The surface this nanobody covers is built mostly from helices of Crh, an HPr-like protein from Oscillospiraceae. It offers a stretch of small and hydrophobic side chains, bordered by charged residues and a loop near the end of the chain.

The target sequence is MIRVKITDRNGLHARPAGLVTSIAQAYPGEVFLEKGHERCNAKNIFAVMALEAEYGDFVNVIACGKNSEKIEKEIEKAIQGFDEASSGERSF

The starting nanobody is QVQLQESGGGLVQAGGSLRLSCAASEHISRDYNLGWFRQAPGKEREFVAAIVLAVGFTYYADSVKGRFTISRDNAKRTQYLQMSSLKPEDTAVYYCAAKSIFGSITSAEQYQYWGQGTQVTVSS

Here is the predicted structure of the unmutated complex.
């Protein structure tokens, strides 16, 4: 389990939710996102978006099974907007 | 509409290496997931490898882990599948494919764009 701060200004919107789901669906074990007392199946994009996680919120990423720590870290990257636009270093 | 073209297939001896290329007709946004699938005669198309471009996440079928590496060259709009330690059971037509960020990266039905395929034959 890892605790992730939402650093995307638009929160856990369709793009990061789609990336989370793509990674989670490749993992054979269960994967959950948890905000406060609300938990969802990370393999379901609509359930992920329904958490309504916003900028500055914390979510727990919980993968169950082999290599869970690796997959949790990859999902953290997806939540925090690890792409060219968010890095600023990839402008060209 | 994006068109994909594979190249680099051929005949290789067991234990050998081969690098497949997949060129796109236009720039592919990092909002796409790229994948490789293969189909042997008389078998269903099976997942080989994928990359989630936005974060660089790579995922491999168990049968190819440690032997195959997927990568991309953003400047050339080309993705690659480096294959090493090839075995006769790797003999198949290899397809590159692309999909949006939505849907499973391992499910062929989720991929919207497909290449025509390139034959890889591994002799014993």
């Amino acid at each position: 389990m890892i605790r992730v701060k939402i650093t995307d200004r638009n929160g856990l919107h369709a793009r990061p939710a789609g990336l989370v789901t793509s990674i989670a669906q490749a993992y054979p074990g269960e994967v959950f996102l948890e905000k406060g007392h609300e938990r969802c199946n990370a393999k379901n994009i609509f359930a992920v978006m329904a958490l309504e996680a916003e900028y500055g919120d914390f979510v727990n990423v919980i993968a169950c099974g082999k290599n869970s720590e690796k997959i949790e870290k990859e999902i953290e990257k997806a939540i925090q907007g690890f792409d060219e636009a968010s890095s600023g270093e990839r402008s060209f | 509409q994006v068109q994909l073209q594979e190249s680099g297939g051929g005949l290789v001896q067991a234990g050998g290496s081969l690098r497949l290329s997949c060129a796109a007709s236009e720039h592919i946004s990092r909002d796409y997931n790229l994948g490789w699938f293969r189909q042997a005669p008389g078998k269903e198309r099976e997942f080989v490898a994928a990359i989630v471009l936005a974060v660089g996440f790579t995922y491999y079928a168990d049968s190819v882990k440690g032997r195959f590496t997927i990568s991309r060259d953003n400047a050339k709009r080309t993705q690659y599948l480096q294959m090493s330690s090839l075995k006769p059971e790797d003999t198949a037509v290899y397809y590159c494919a692309a999909k949006s960020i939505f849907g499973s990266i391992t499910s062929a039905e989720q991929y919207q764009y497909w290449g025509q395929g390139t034959q890889v034959t591994v002799s014993s």

All structures and binding effects described here come from computation, with nothing measured. Residues are numbered sequentially along each chain, not by an antibody scheme.

At the start, the binder's CDR1 meets target Arg15, Asp83 and Glu84. CDR2 lies across target Leu19, Ile23, Ala26, Ile71, Glu74, Lys77 and Phe82, while CDR3 follows the helix from target Arg15 to Ala26 and reaches Ile45. Each round makes substitutions in the binder and is compared with the template, the best design so far.

Round 1 combines Phe57Gly in CDR2 with Lys99Leu in CDR3. The phenylalanine rests against target Ile23, Ile71 and Glu74, while the lysine only grazes target Ser22. The pair is predicted to bind far worse, and the model finds no reliable placement for it. Removing a large ring from a hydrophobic surface is the likelier cause, though the two changes are not separated.

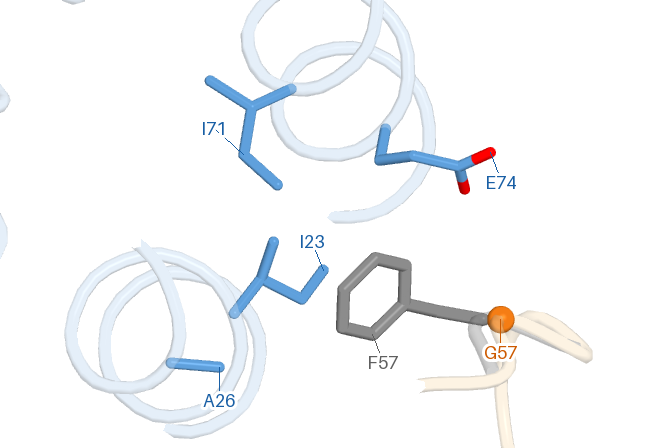
Phe57Gly overlaid on the template's pose near target Ile23, Ile71 and Glu74, with the old side chain in gray, the new in orange and target residues in blue. Here and below, any dashes link polar atoms that lie close in one sampled model; the text follows the consensus of the predictions, so the two can differ.

Round 2 tries Val55Leu, at a CDR2 position that leans on target Lys77 and Phe82. The modelled interface improves, and this design becomes the template. The leucine sits against target Ala78 and the binder shifts: its Phe57 trades target Ile71 for Lys77, and its Tyr59 leaves target Ala26 to touch Ile23 and hydrogen-bond with Glu74. One extra carbon and a more distant branch point probably let the side chain settle better against the helix.

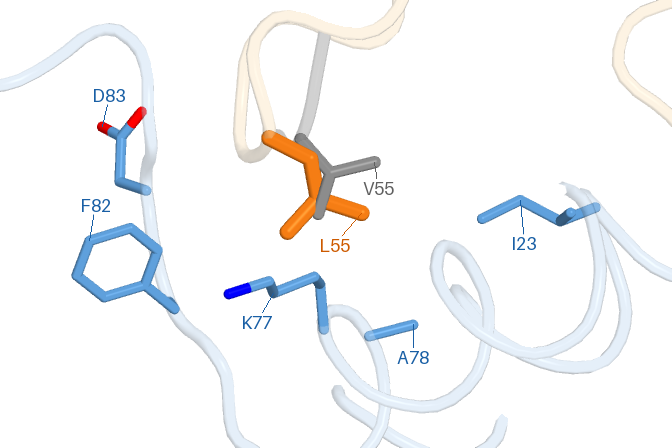
Val55Leu among target Ile23, Lys77, Ala78 and Phe82.

Round 3 makes two CDR2 substitutions, Val52Phe and Tyr59Val. The valine hardly reaches target Leu19, and the tyrosine has the contacts with target Ile23 and Glu74 just described. Together they are predicted to strengthen binding, and both are carried forward. Binder Phe52 now covers target Ser22 and Ile23, and Val59 meets target Ala26.

The pose moves again, bringing binder Leu55 onto target Ile23 and letting the backbone at binder Ala54 and Gly56 hydrogen-bond with target Glu84. Some side-chain contacts from binder Phe57, Ser104 and Ile105 are lost. Moving aromatic bulk from position 59 to 52 may fit the helix better, but neither substitution can claim the gain alone.

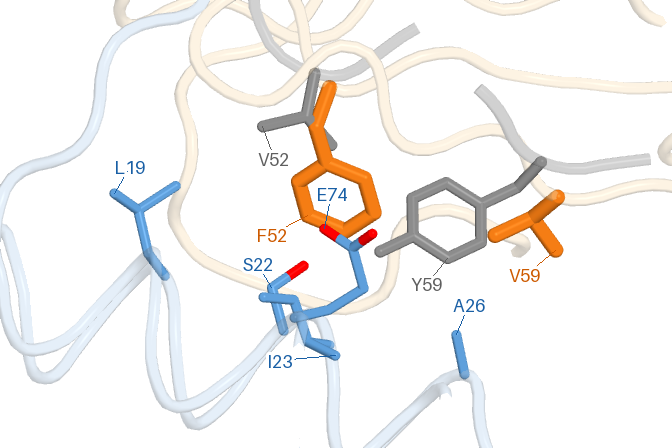
Val52Phe and Tyr59Val beside target Leu19, Ser22, Ile23, Ala26 and Glu74.

In round 4, Arg30Gly removes a CDR1 side chain that lies against target Asp83 and forms a salt bridge with it. The variant is more likely to bind, by the model, and takes over as the template. The glycine backbone hydrogen-bonds to target Arg15, binder Ala54 settles on target Asp83, and framework residue Arg72 of the binder forms a salt bridge with target Glu84. Exposed salt bridges are often worth little, and giving up this one may free the loop to make more useful contacts.

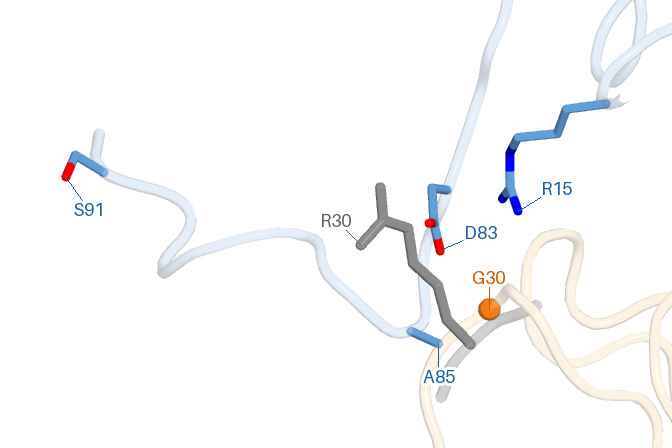
Arg30Gly with target Arg15 and Asp83.

Round 5 pairs Gly30Asp with Ala54Gly. The glycine holds target Arg15 through its backbone, and the alanine touches target Asp83 while bonding backbone to backbone with Glu84. The modelled interface deteriorates sharply. Asp30 only skims target Arg15, Phe82 and the C-terminal tail, and Gly54 only skims Phe82. The salt bridge from binder Arg72 disappears, as does the contact of binder Phe57 with target Lys70. Either change could be responsible, since both positions lose their hydrogen bonds.

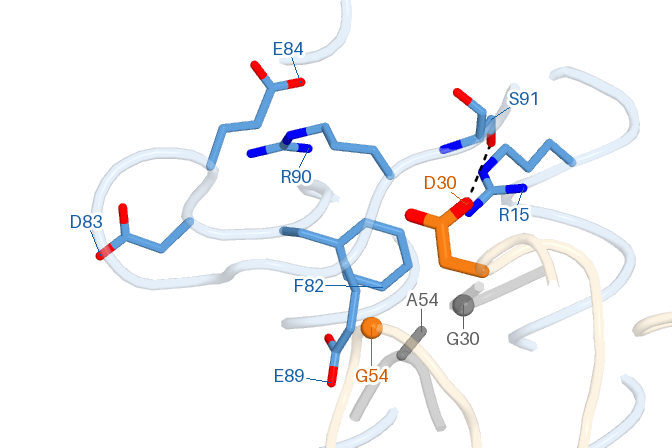
Gly30Asp and Ala54Gly near target Arg15, Phe82, Asp83 and Glu84.

Round 6 turns to CDR3 with Ile101Asp and Ser104Gly. The isoleucine lies on target Arg15 and Leu19, and the serine side chain makes slight contact with target Gln25. Predicted binding is much weaker, with no dependable pose. An aspartate might seem a natural partner for arginine, but here it would also put a charge against a leucine. That may be the main cost, although the glycine could loosen the loop too.

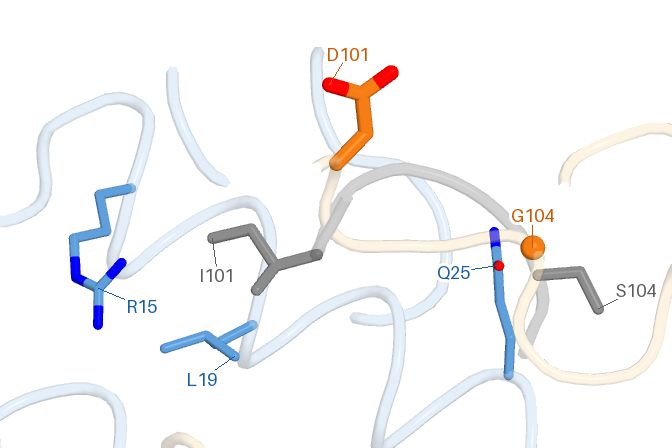
Ile101Asp and Ser104Gly overlaid on the template's pose, with target Arg15, Leu19 and Gln25.

Round 7 tests Leu53Gln, at a CDR2 residue that just brushes target Glu84 and Ala85. The result is inferior by the score. Glutamine brushes the same two residues, yet binder Gly30 loses its bond to target Arg15 and binder Ala54 comes off target Asp83. This suggests that the leucine helps hold the neighboring loops in position.

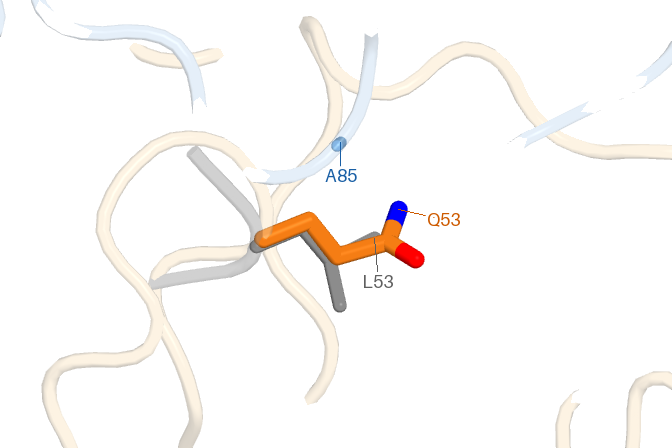
Leu53Gln next to target Ala85.

Round 8 brings Phe57Ile and Ile101Leu. The ring now spans target Ile23, Lys70, Ile71 and Glu74, and the isoleucine still covers target Arg15 and Leu19. This variant is far less likely to bind, by the model, which cannot place it with confidence. Both replacements are hydrophobic, so shape appears to matter at one or both positions.

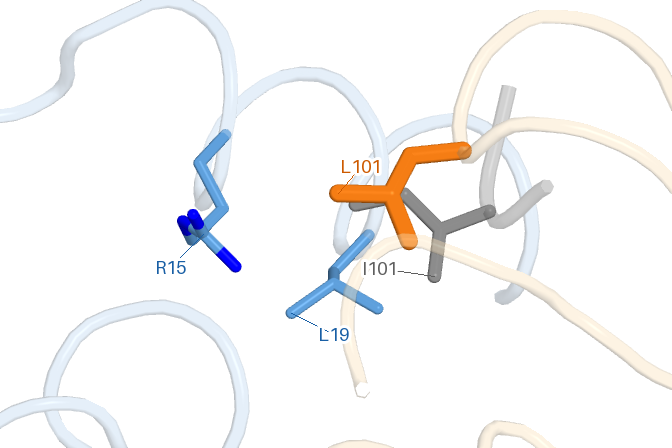
Ile101Leu against target Arg15 and Leu19.

Round 9 introduces Leu53Phe and Ile105Thr. Both original residues sit at the fringe, the leucine near target Glu84 and Ala85, the isoleucine near target Ser22 and Ala26. The design is predicted to bind much worse. Phe53 reaches target Ala85 and Phe92, Thr105 stays faintly in touch with Ser22, and the backbone of binder Ile101 gains a hydrogen bond to that serine. Meanwhile, binder Ala54 loses target Asp83 and binder Phe57 loses target Lys70. A disturbed CDR2 is plausible, but the contacts do not fully explain so large a drop.

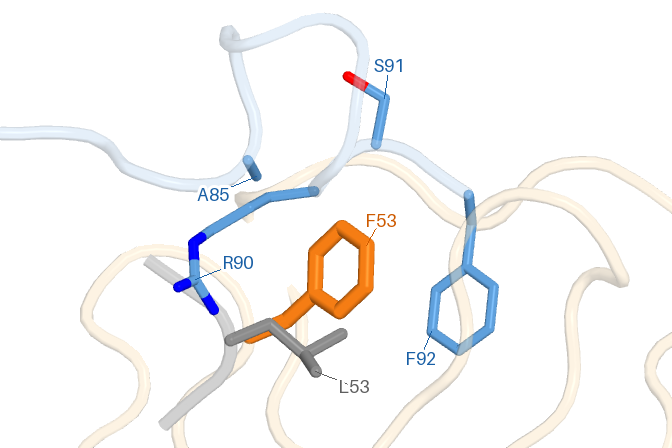
Leu53Phe with target Ala85, Arg90, Ser91 and Phe92.

In round 10, Val59Trp replaces the residue resting on target Ala26, and Ile105Leu alters its CDR3 neighbor at the edge of target Ser22 and Ala26. The pair is predicted to weaken binding greatly, and no convincing pose emerges. Tyrosine fitted at position 59 earlier, but with Phe52 present and the binder shifted, there may be no room for tryptophan. The leucine's share is unknown.

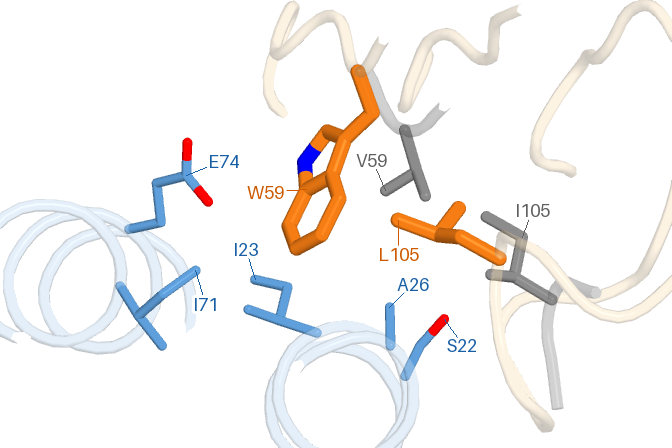
Val59Trp and Ile105Leu near target Ser22, Ile23, Ala26 and Glu74.

Round 11 makes the single substitution Leu55Tyr, where leucine nestles among target Ile23, Lys77 and Ala78. By the score it is far inferior, and its placement is uncertain. A site that accepts valine and prefers leucine is probably too tight for a long, rigid ring with a polar tip.

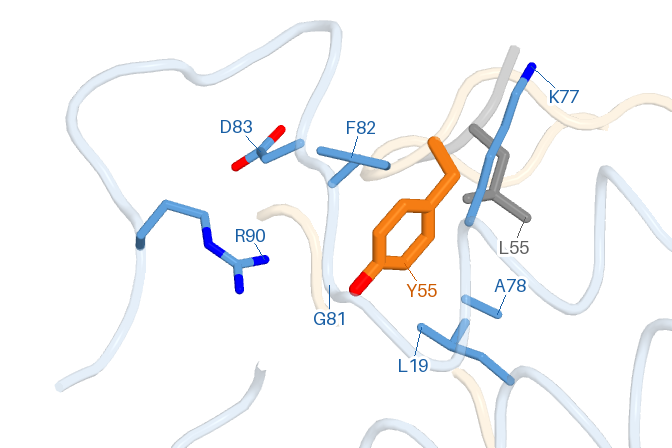
Leu55Tyr among target Leu19, Lys77, Ala78 and Phe82.

Round 12 tries His27Ile in CDR1, where the histidine makes only glancing contact with target Ala85. Predicted binding is essentially unchanged, and the template stays. The isoleucine has no lasting contact with the target, as might be expected of a peripheral position.

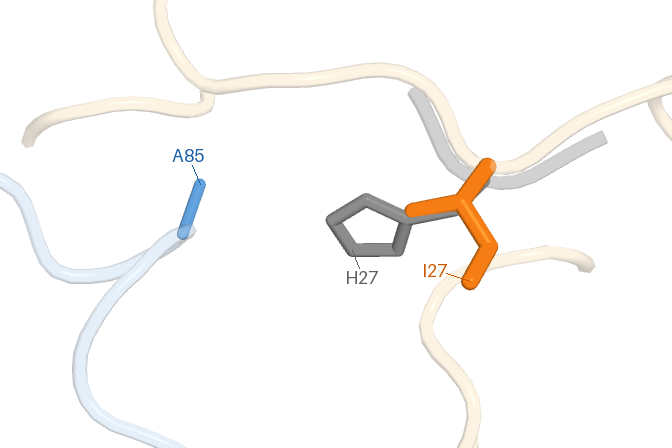
His27Ile near target Ala85.

Round 13 changes two CDR2 leucines through Leu53Pro and Leu55His. The first lies loosely by target Glu84 and Ala85, the second firmly against target Ile23, Lys77 and Ala78. The model rates the variant far less likely to bind and gives it no trustworthy pose. Proline may distort the backbone just ahead of the residues bonded to target Glu84, while histidine brings a polar ring into a spot that suits leucine.

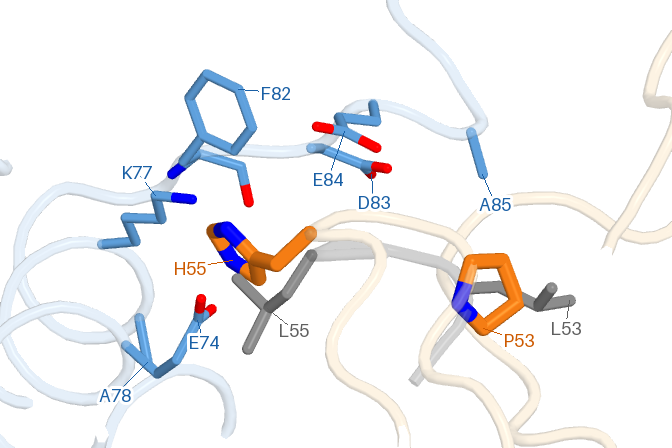
Leu53Pro and Leu55His overlaid on the template's pose, with target Lys77, Ala78, Glu84 and Ala85.

Round 14 combines Ala54Gln and Ser107Thr. The alanine touches target Asp83 and shares a backbone hydrogen bond with Glu84, whereas the CDR3 serine has no steady partner on the target. This design is predicted to bind better and becomes the template. Gln54 keeps both of alanine's interactions and adds hydrogen bonds to target Arg15 and the backbone of Phe82, while Thr107 stays off the target. An amide can both donate and accept hydrogen bonds, so the glutamine is the likely source of the gain, though it is never tested alone.

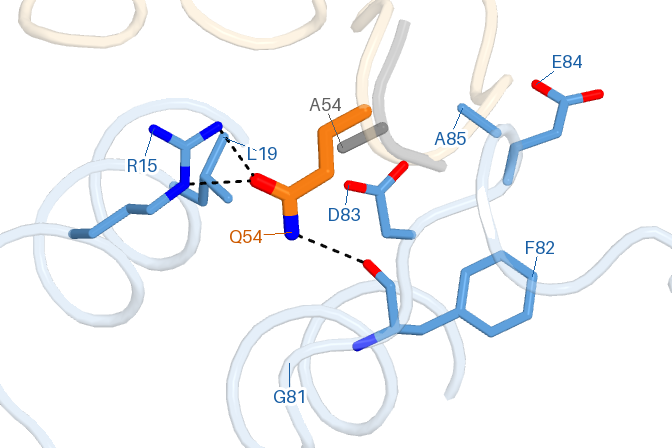
Ala54Gln with target Arg15, Phe82, Asp83 and Glu84.

Round 15 applies Asp31Val to the CDR1 residue that forms a salt bridge with target Arg15. The modelled interface deteriorates severely. Val31 merely grazes target Phe92, and the pose shifts so that binder Ala24, Ile28 and Leu34 also meet that terminal residue. Binder Gly30 and Gln54 both lose their bonds to target Arg15, and binder Phe102 loses target Ala14. The aspartate seems to hold the arginine where other groups can reach it, and contacts with the tail do not compensate.

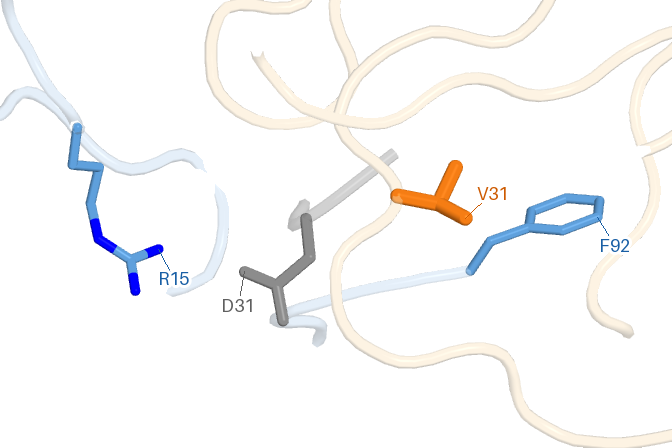
Asp31Val with target Arg15 and Phe92.

Round 16 takes Asp31Ser together with Ile101Thr, replacing the charged partner of target Arg15 and the side chain that covers target Arg15 and Leu19. Binding is predicted to be far weaker, and the model settles on no clear pose. Serine cannot form a salt bridge and threonine offers less nonpolar surface, so the arginine probably loses support from both sides.

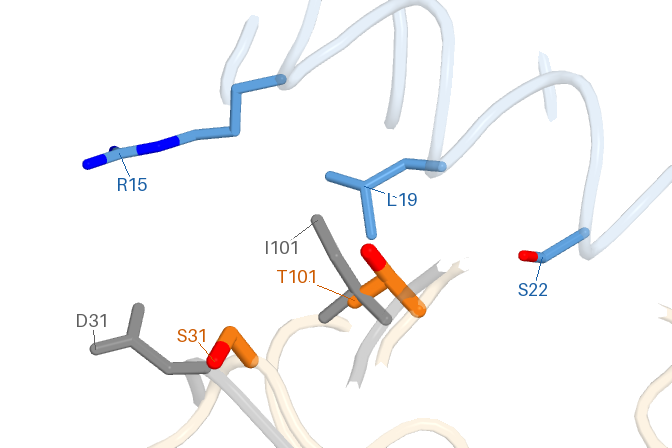
Asp31Ser and Ile101Thr around target Arg15, Leu19 and Ser22.

Round 17 tests Leu55Met and Phe57Glu. The original residues share target Ile23, with the leucine also on Lys77 and Ala78 and the ring on Lys70, Ile71 and Glu74. The outcome is greatly inferior by the score, without a credible pose. Methionine is a fairly mild change, so suspicion falls on the glutamate, which would place a negative charge beside two target isoleucines and Glu74.

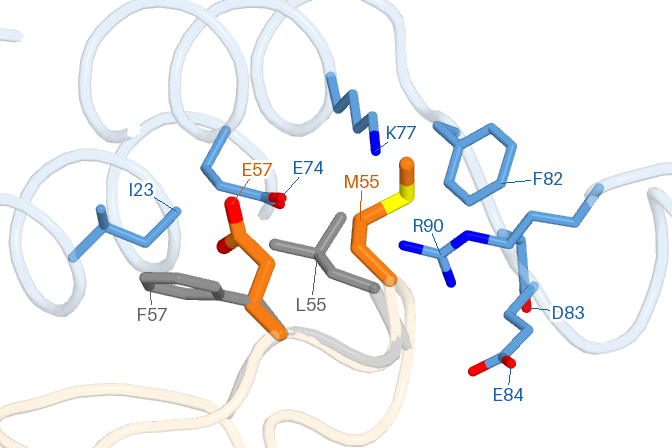
Leu55Met and Phe57Glu overlaid on the template's pose near target Ile23, Glu74 and Lys77.

Round 18 joins Gln54Phe with Phe102Asn. The glutamine links target Arg15 to the Phe82–Glu84 segment, and the CDR3 phenylalanine sits on target Ala14, Gly18 and Ile45. The variant is predicted to bind far worse and cannot be placed reliably. Each change plausibly mismatches its site: a ring cannot make the amide's hydrogen bonds, and asparagine is a poor cover for a nonpolar patch.

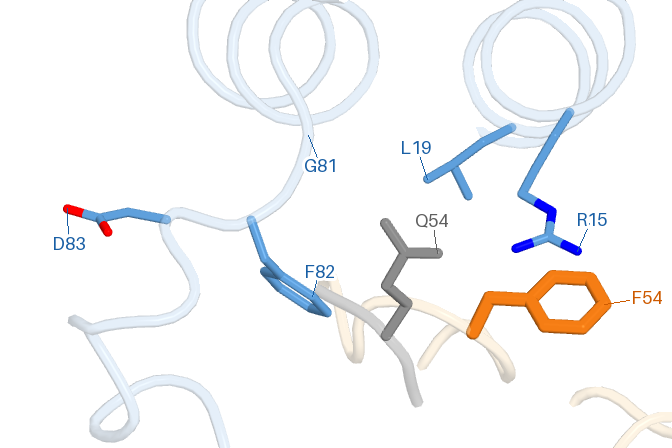
Gln54Phe near target Arg15, Leu19, Phe82 and Asp83.

The best design overall is the one from round 14, carrying Arg30Gly, Val52Phe, Ala54Gln, Val55Leu, Tyr59Val and Ser107Thr. It is predicted to bind far better than the starting nanobody, and the model is confident in its interface.

Its sequence is QVQLQESGGGLVQAGGSLRLSCAASEHISGDYNLGWFRQAPGKEREFVAAIFLQLGFTVYADSVKGRFTISRDNAKRTQYLQMSSLKPEDTAVYYCAAKSIFGSITTAEQYQYWGQGTQVTVSS

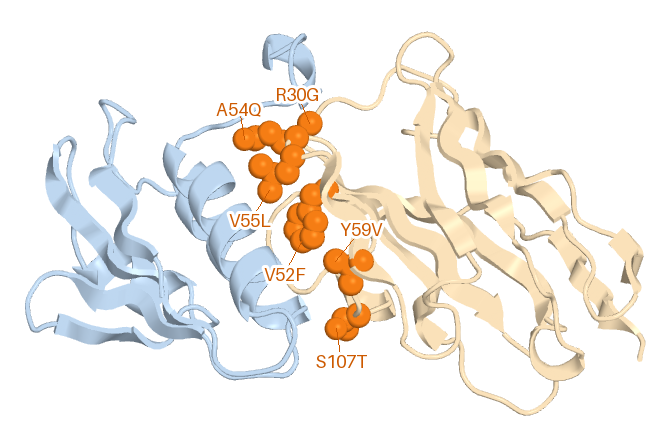
The final complex, with the target in pale blue, the binder in pale orange and the side chains that differ from the start as orange spheres.

For this target, the predictions favor a closely fitted hydrophobic cover over the helices. Binder Phe52, Leu55 and Phe57 surround target Ile23, and a compact Val59 rests on target Ala26. In CDR3, Ile101 covers target Arg15 and Leu19, Phe102 covers target Ala14, Gly18 and Ile45, and the backbone of Gly103 and Ser104 hydrogen-bonds to target Ser22 and Gln25. Of these preferences, only leucine at 55 is isolated by single substitutions.

At the polar edge, the predictions favor an acidic residue at binder position 31, glycine at 30 and glutamine at 54, all engaging target Arg15, along with CDR2 backbone bonds to target Glu84. They also favor keeping binder Leu53, despite its slight contact, while position 27 looks tolerant. They argue against removing the charge at 31, putting a ring at 55 or chasing contacts with the target's tail. Less directly, they warn against tryptophan at 59 and against smaller, polar or charged replacements at 57, 101 and 102.